The target is a PadR family transcriptional regulator from Deinococcus. Its site for this nanobody (VHH) was a largely polar surface, rich in acidic side chains, spanning beta strands, nearby loops and the start of a helix. All the structures and outcomes here are computed predictions, with no experimental check behind them.

Target sequence: MNPLKSGTLDLALLAALQDQPRYGLDILRHVNERSGGLFDLREGSLYPALHRLVKAGWIESDWQPSDRGGAPRKVYQLTDDGREALHAKRQEWQTLRGALDALLIRALLRRTPTRRSA

Starting nanobody: EVQLVESGGGVVQPGGSLRLSCAASGFTVSSYAMYWYRQAAGIERELIASIYRDGSTAYVDSVKGRFTISRDNSENTMYLQMNSLRAEDTGLYYCARPQRRGGFGGGGTGGENRYWGQGTLVTVSS

Predicted complex (target, then binder):
Amino acid sequence: MNPLKSGTLDLALLAALQDQPRYGLDILRHVNERSGGLFDLREGSLYPALHRLVKAGWIESDWQPSDRGGAPRKVYQLTDDGREALHAKRQEWQTLRGALDALLIRALLRRTPTRRSA
Amino acid sequence: EVQLVESGGGVVQPGGSLRLSCAASGFTVSSYAMYWYRQAAGIERELIASIYRDGSTAYVDSVKGRFTISRDNSENTMYLQMNSLRAEDTGLYYCARPQRRGGFGGGGTGGENRYWGQGTLVTVSS
Repeated sequence: MNPLKSGTLDLALLAALQDQPRYGLDILRHVNERSGGLFDLREGSLYPALHRLVKAGWIESDWQPSDRGGAPRKVYQLTDDGREALHAKRQEWQTLRGALDALLIRALLRRTPTRRSA
Repeated sequence: EVQLVESGGGVVQPGGSLRLSCAASGFTVSSYAMYWYRQAAGIERELIASIYRDGSTAYVDSVKGRFTISRDNSENTMYLQMNSLRAEDTGLYYCARPQRRGGFGGGGTGGENRYWGQGTLVTVSS
């Protein structure tokens, strides 16, 4: 797995659960669709990551009934610890993105004189 | 002692509204995530809405846009405002609190590590 993708996978999974509980395959579909396929999650990557997040205490699974004729399925939801982890990881991402943008926009700064502030 | 007491259930016509209350004692409602579940006859309980300590909320698709979870710290009570009710919303509604402040105590296994109320019955019929 691309190191950048592996370093942001937990953030992506927590973000997928921030406003609703989801079944495991719905999490997979949501992340892949919202990332334009960048994460390319498959069940083999998804469920070990969900298990890790459960062990961290950041998400929990619960059984949900299906309509008649189907077995109950696991739904995943954030815990309060998971919301705190999501907030912390989002802030880390914003800081990293800002730092990288500052390094990467040199061409734009050349067109607009950069204030070397002090 | 932790106690949760639901109220506000009743009989209502399709398209109607009800507001459920979950009065808490033994803890402060803003100190824990809190949840609403419902249970139709012959079916396991279904998580439908959550409110977290930071005030954020989450809903399952079947109720999103129709139900609103909230809390009032001065009354130590959580609420579920239910609008546009449908026959399939009929069931026993429970509020729940996790055993621990950060989340559940069982390594991600739900249901077993919660405090539950007794439930309040909602019947949607014409």

Numbering runs sequentially along each chain and follows no antibody scheme. In the starting model, the binder's CDR2 lay against target D19 and the stretch from L78 to E84. CDR1 reached target Q77 and D80, while CDR3 met target E60, S61, D62, D80 and D81. The framework also took part, contacting target Q20, P21, D62, Q64, P65 and Q77. Each design below mutated the running best, initially this nanobody, and was compared with it.

The likely effect of A33R+G111P was that binding got neither stronger nor weaker. Binder R33 kept the backbone hydrogen bond that alanine had made to target D80, added salt bridges to target E60 and D80, and rested against T79 on the same chain. Binder P111 packed against target D62, which glycine had only grazed. These extra contacts brought no clear benefit, and neither mutation was kept.

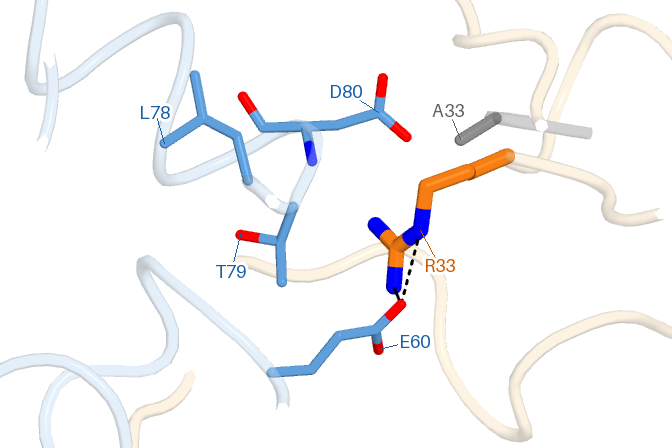
A33R beside target E60, L78, T79 and D80, with the old side chain gray, the new one orange and target residues blue. Dashes in these pictures mark polar contacts in a single prediction; the text follows the consensus of the predictions, so the two can differ.

G111A alone was predicted to render the binder far less potent at binding the target. The glycine had only brushed target D62, yet with alanine no reliable complex emerged. A need for glycine's flexibility is a tempting explanation, but proline had been tolerated here alongside A33R, so the cause remained unclear.

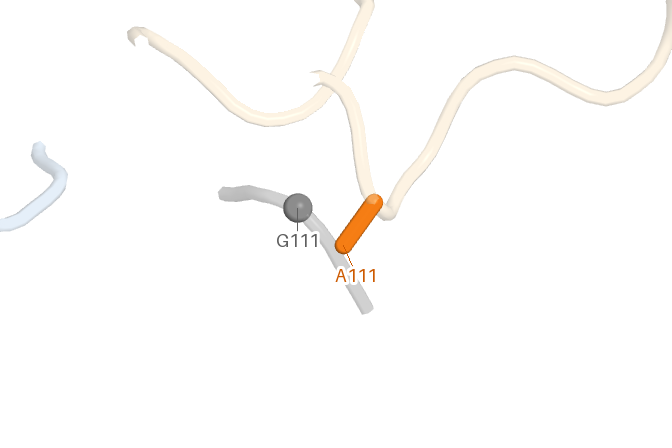
G111A in CDR3, with no target residue close enough to be drawn.

The A58W change seemed to hurt predicted binding badly. This CDR2 alanine had sat against target D19, and the tryptophan version could not be placed on the target with confidence. The large indole may have been hard to accommodate beside that target loop.

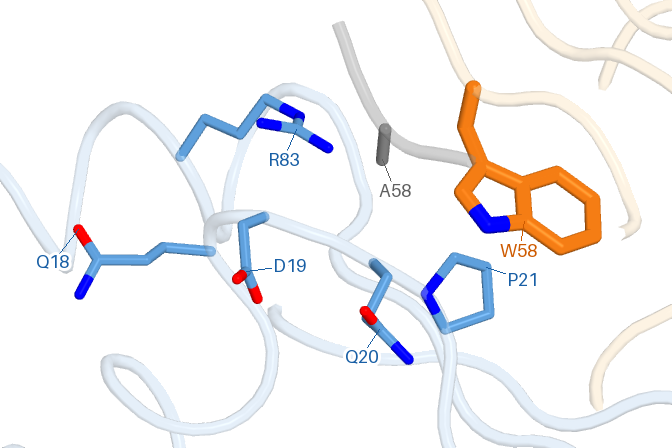
A58W with target Q18, D19, Q20, P21 and R83.

The expected effect of D54K+G102Y was much weaker binding, and the model settled on no convincing arrangement. Binder D54 had been at the edge of target R83, while binder G102 had made backbone-to-backbone hydrogen bonds with target D80 and D81. Lysine could have repelled the arginine, or tyrosine could have disturbed the close backbone approach, but this design did not separate the two.

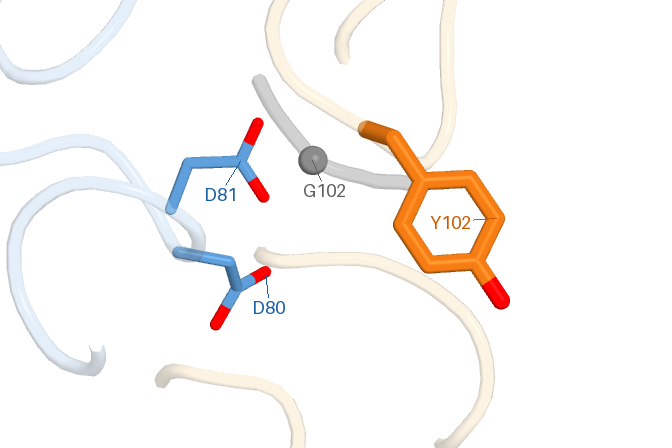
G102Y with target D80 and D81.

S56G rendered the binder more potent at binding the target in the prediction. The CDR2 serine had hydrogen-bonded to target R83. Glycine hardly reached that residue, but binder D54 now packed against it. Giving up the serine's bond perhaps let the arginine settle nearer an oppositely charged partner. This design became the running best.

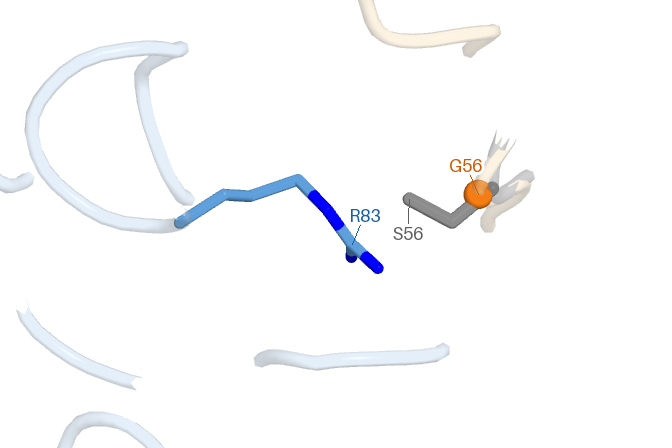
S56G with target R83.

The P98A+F104G change seemed to help modelled binding. Binder position 98 had no persistent target contact before or after. At position 104, a phenyl ring lying against target E60 gave way to a backbone hydrogen bond, plausibly a better match for a carboxylate. Binder Y52 also gained a hydrogen bond to target Q77. Either CDR3 mutation could have been responsible, and both joined S56G in the running best.

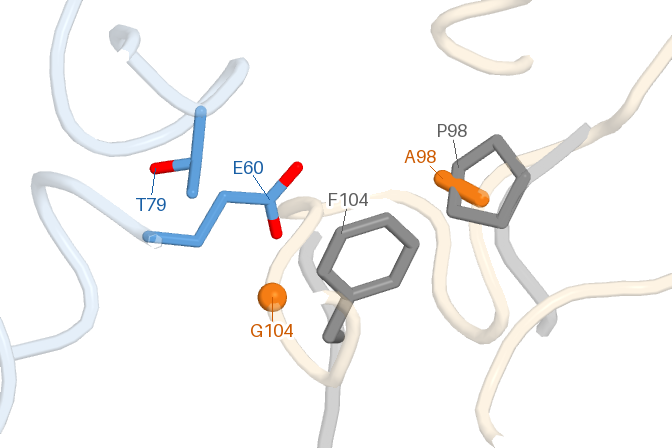
P98A+F104G with target E60 and T79.

With A58Y, the computed effect was weaker binding. Where alanine had simply rested on target D19, tyrosine spread over target Q18 through P21 and Q77, hydrogen-bonding to the target's L17 and Q18 backbone and to its R83. Meanwhile, binder Y35 and L47 lost their packing on target Q77, and L47 also came off target P21. The ring apparently made its contacts at the expense of existing ones, and it was not kept.

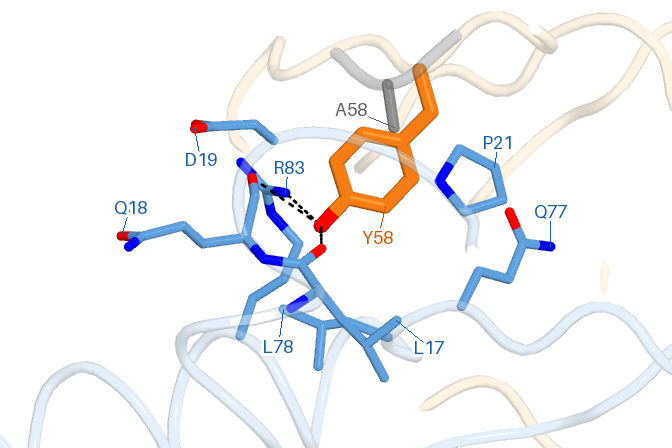
A58Y with target L17, Q18, D19, P21, Q77, L78 and R83.

Y35L was predicted to make the binder less potent at binding the target. The CDR1 tyrosine had hydrogen-bonded to target E60 and packed against target Q77. Leucine, shorter and without a hydroxyl, scarcely reached Q77. The losses extended along the target strand: binder G104 lost its bond to target E60, and target D62 lost both its packing with binder Y37 and its salt bridge with binder R114. This suggested that the tyrosine helped position its neighbors.

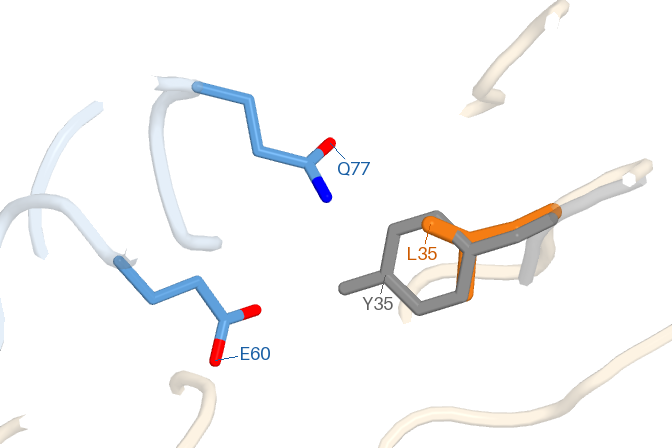
Y35L with target E60 and Q77.

The Y52I+G102R change appeared to hurt greatly, leaving no trustworthy predicted complex. Binder Y52 had lain across target L78, T79, D80 and R83, with hydrogen bonds to the target's Q77 and L78 backbone. Isoleucine offers neither the flat ring nor the hydroxyl. Arginine at binder position 102 might look suited to target D80 and D81, but the glycine had engaged them through its backbone. Either replacement could have done the damage.

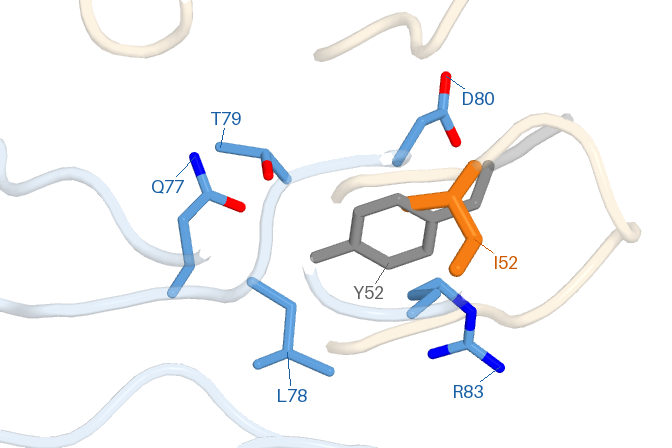
Y52I laid onto the earlier design's pose, with target Q77, L78, T79, D80 and R83.

The likely effect of D54N+R101H was a drop in predicted binding. In the running best, binder D54 formed a salt bridge with target R83 and a hydrogen bond with target H87, whereas neutral asparagine kept only a glancing contact with R83. Binder position 101 was marginal to target D80 with either residue, and binder Y35 came off target Q77. The lost charge pair was the more obvious suspect, though it was not tested alone.

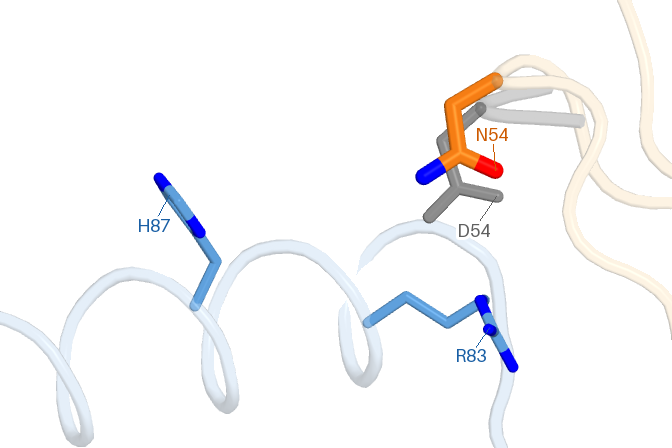
D54N with target R83 and H87.

G107T left the binder neither more nor less potent at binding the target, as modelled. The CDR3 glycine had made no lasting contact, while threonine hydrogen-bonded to target D62 through both backbone and side chain. Packing was lost between binder Y35 and target Q77, and between binder E46 and target Q64. Gains and losses may have cancelled, and the running best was unchanged.

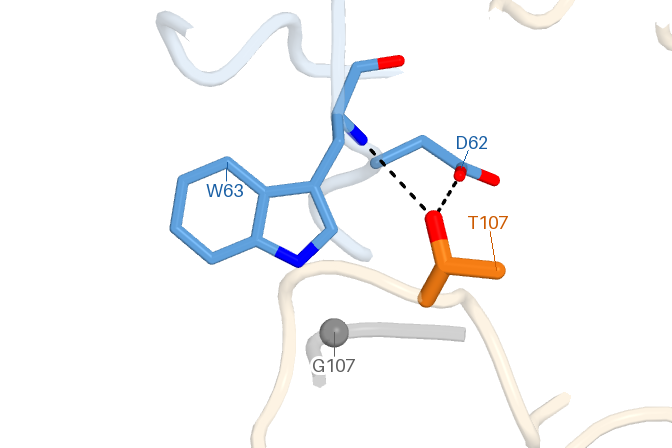
G107T with target D62 and W63, the old binder laid onto the new pose.

The A58K+G106N change seemed to hurt in the prediction. Binder K58 still packed against target D19 and added a hydrogen bond to the target's Q18 backbone, but it brought a positive charge close to target R83. Binder position 106 had no regular contact either way. Binder Y35 and L47 lost the same packing as with A58Y, which pointed again to crowding at position 58.

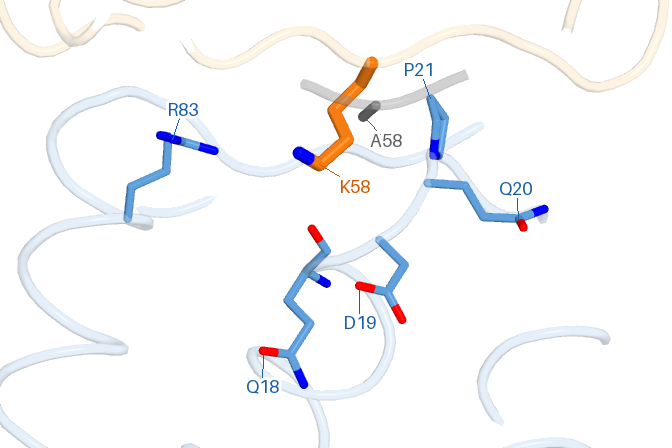
A58K with target Q18, D19, Q20, P21 and R83.

For A58Y+G104R, the expected result was far weaker binding. Binder A58 had touched target D19 and binder G104 had bonded to target E60, but no dependable model showed what replaced those contacts. Since A58Y alone had been less damaging, the arginine probably added to the harm in this combination, despite the acidic residue nearby.

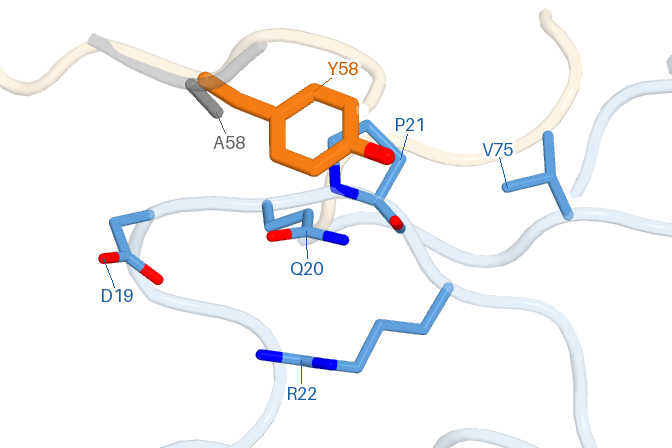
A58Y laid onto the earlier design's pose, with target D19, Q20, P21, R22 and V75.

Y52F+D54E was computed to render the binder much less potent at binding the target, with no well-defined binding mode. Both mutations are conservative on paper. However, phenylalanine lacks the hydroxyl available for hydrogen bonds to target Q77 and the L78 backbone, and glutamate extends the carboxylate that had met target R83 and H87 by one carbon. At least one of these CDR2 positions seemed to depend on precise polar geometry.

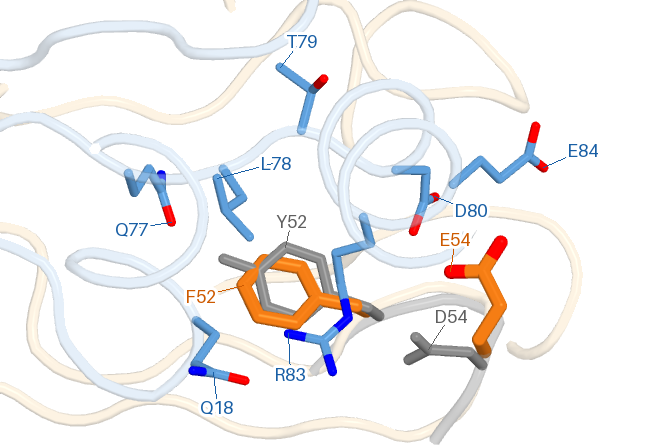
Y52F+D54E laid onto the earlier design's pose, with target residues including Q77, L78, D80 and R83.

The Y32K+R114D change seemed to hurt computed binding. Binder position 32 only skimmed target D80, before and after. Binder R114 had formed salt bridges with target E60 and D62, and aspartate held no stable contact there, as one would expect of an acid facing acids. Binder Y37, E46 and Y52 also lost contacts, although binder E44 picked up target P65. The charge reversal was the likelier cause, without being isolated.

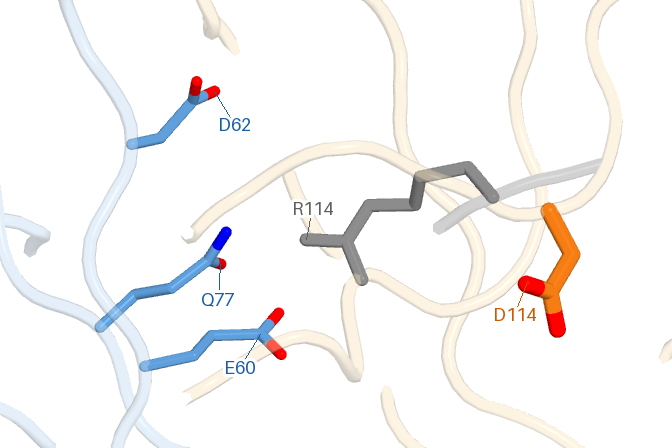
R114D with target E60, D62 and Q77.

The predicted effect of S50L+G102N was that binding got weaker. At binder position 50, leucine traded a hydrogen bond to target Q77 for packing against target P21, and binder Y35 and Y52 also lost contact with Q77. Binder N102 engaged target D81 through backbone and side chain but gave up glycine's bond to target D80. The backbone bond to target E60 passed from binder G104 to G105. Either disturbance, around target Q77 or along CDR3, could have explained the result.

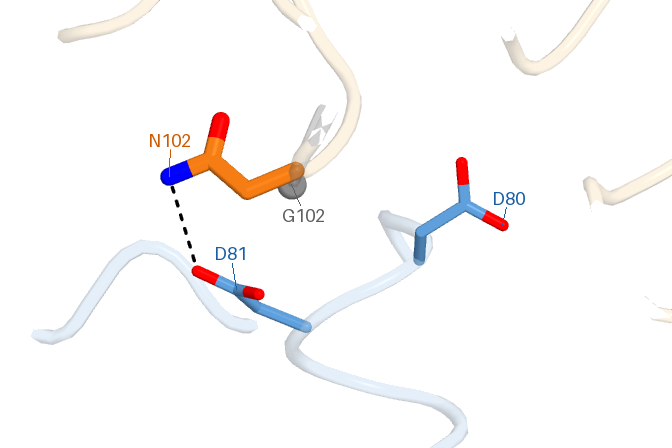
G102N with target D80 and D81.

G56S+A58Y was expected to make the binder far less potent at binding the target. Binder G56 had lightly touched target R83 and binder A58 had rested on target D19, but the new design gave no credible complex to inspect. It fared worse than A58Y alone, consistent with the earlier preference for glycine over serine at position 56.

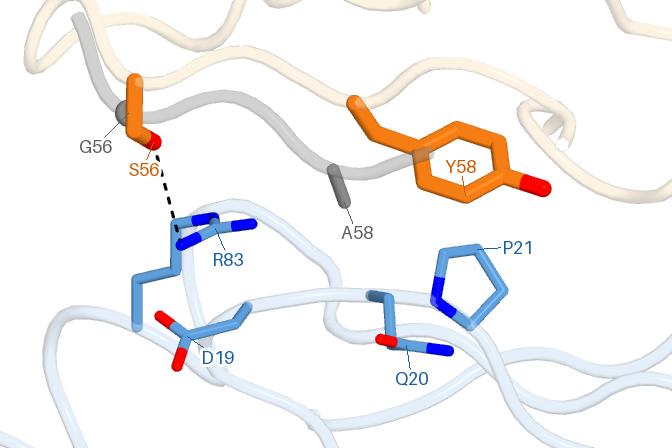
G56S+A58Y with target D19, Q20, P21 and R83.

The A33K+G56Y change seemed to help predicted binding. Binder K33 retained the backbone bond to target D80, adding a salt bridge to target E60 and hydrogen bonds to the target's Q77 and L78 backbone. Where glycine had hardly met target R83, binder Y56 packed against both it and target D19, and hydrogen-bonded to the D19 backbone. Binder Y35 shifted its packing from target Q77 to E60, binder Y52 lost its bond to Q77, and binder E46 came off target Q64. Each new side chain linked separate parts of the site, which may explain the gain, though neither was tested alone. Both were kept.

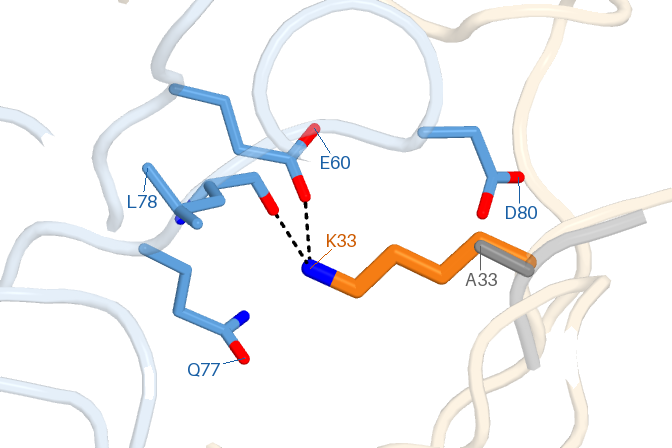
A33K with target E60, Q77, L78 and D80.

The best design overall therefore carried A33K+G56Y on top of S56G and P98A+F104G, or A33K+S56Y+P98A+F104G relative to the start. It ranked far above the starting nanobody, and its interface was predicted with confidence.

Final nanobody: EVQLVESGGGVVQPGGSLRLSCAASGFTVSSYKMYWYRQAAGIERELIASIYRDGYTAYVDSVKGRFTISRDNSENTMYLQMNSLRAEDTGLYYCARAQRRGGGGGGGTGGENRYWGQGTLVTVSS

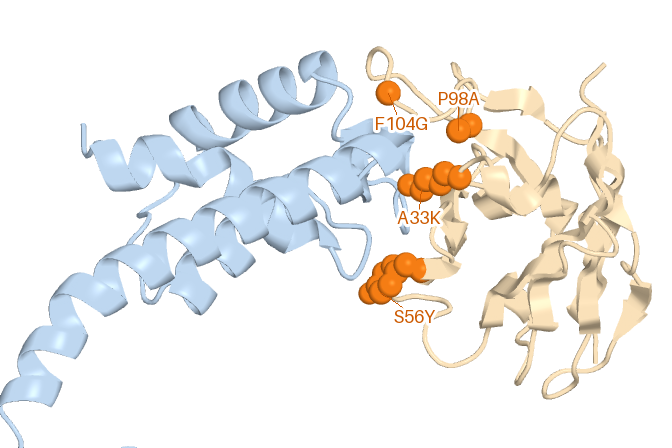
The whole final complex, with the target pale blue, the binder pale orange and side chains that differ from the start as orange spheres.

Against the target's acidic strand at E60 and D62, the predictions favored positive charges and tyrosine hydroxyls, supplied by binder K33, R114, Y35 and Y37. From target Q77 into the helix, they favored a small polar residue at binder position 50, tyrosine at 52 and aspartate at 54 facing target R83, with binder R53 pairing with target E84. At binder position 56, glycine beat serine, and the best design had a tyrosine spanning target D19 and R83. In CDR3, the preferred designs kept G102 for backbone pairing with target D80 and D81, and carried A98 together with G104. Framework residues I43, E46, L47, V60, D61 and K64 covered the target's Q20, P21, Q64 and P65, but were never varied.

The predictions argued against large side chains at binder position 58, leucine at 35 and alanine at 111. On the less certain evidence of paired mutations, they also disfavored an acid at 114 and replacements of S50, Y52, D54 or G102. Extra contacts alone were a poor guide on this target, so it is worth checking what each new side chain displaces as well as what it touches.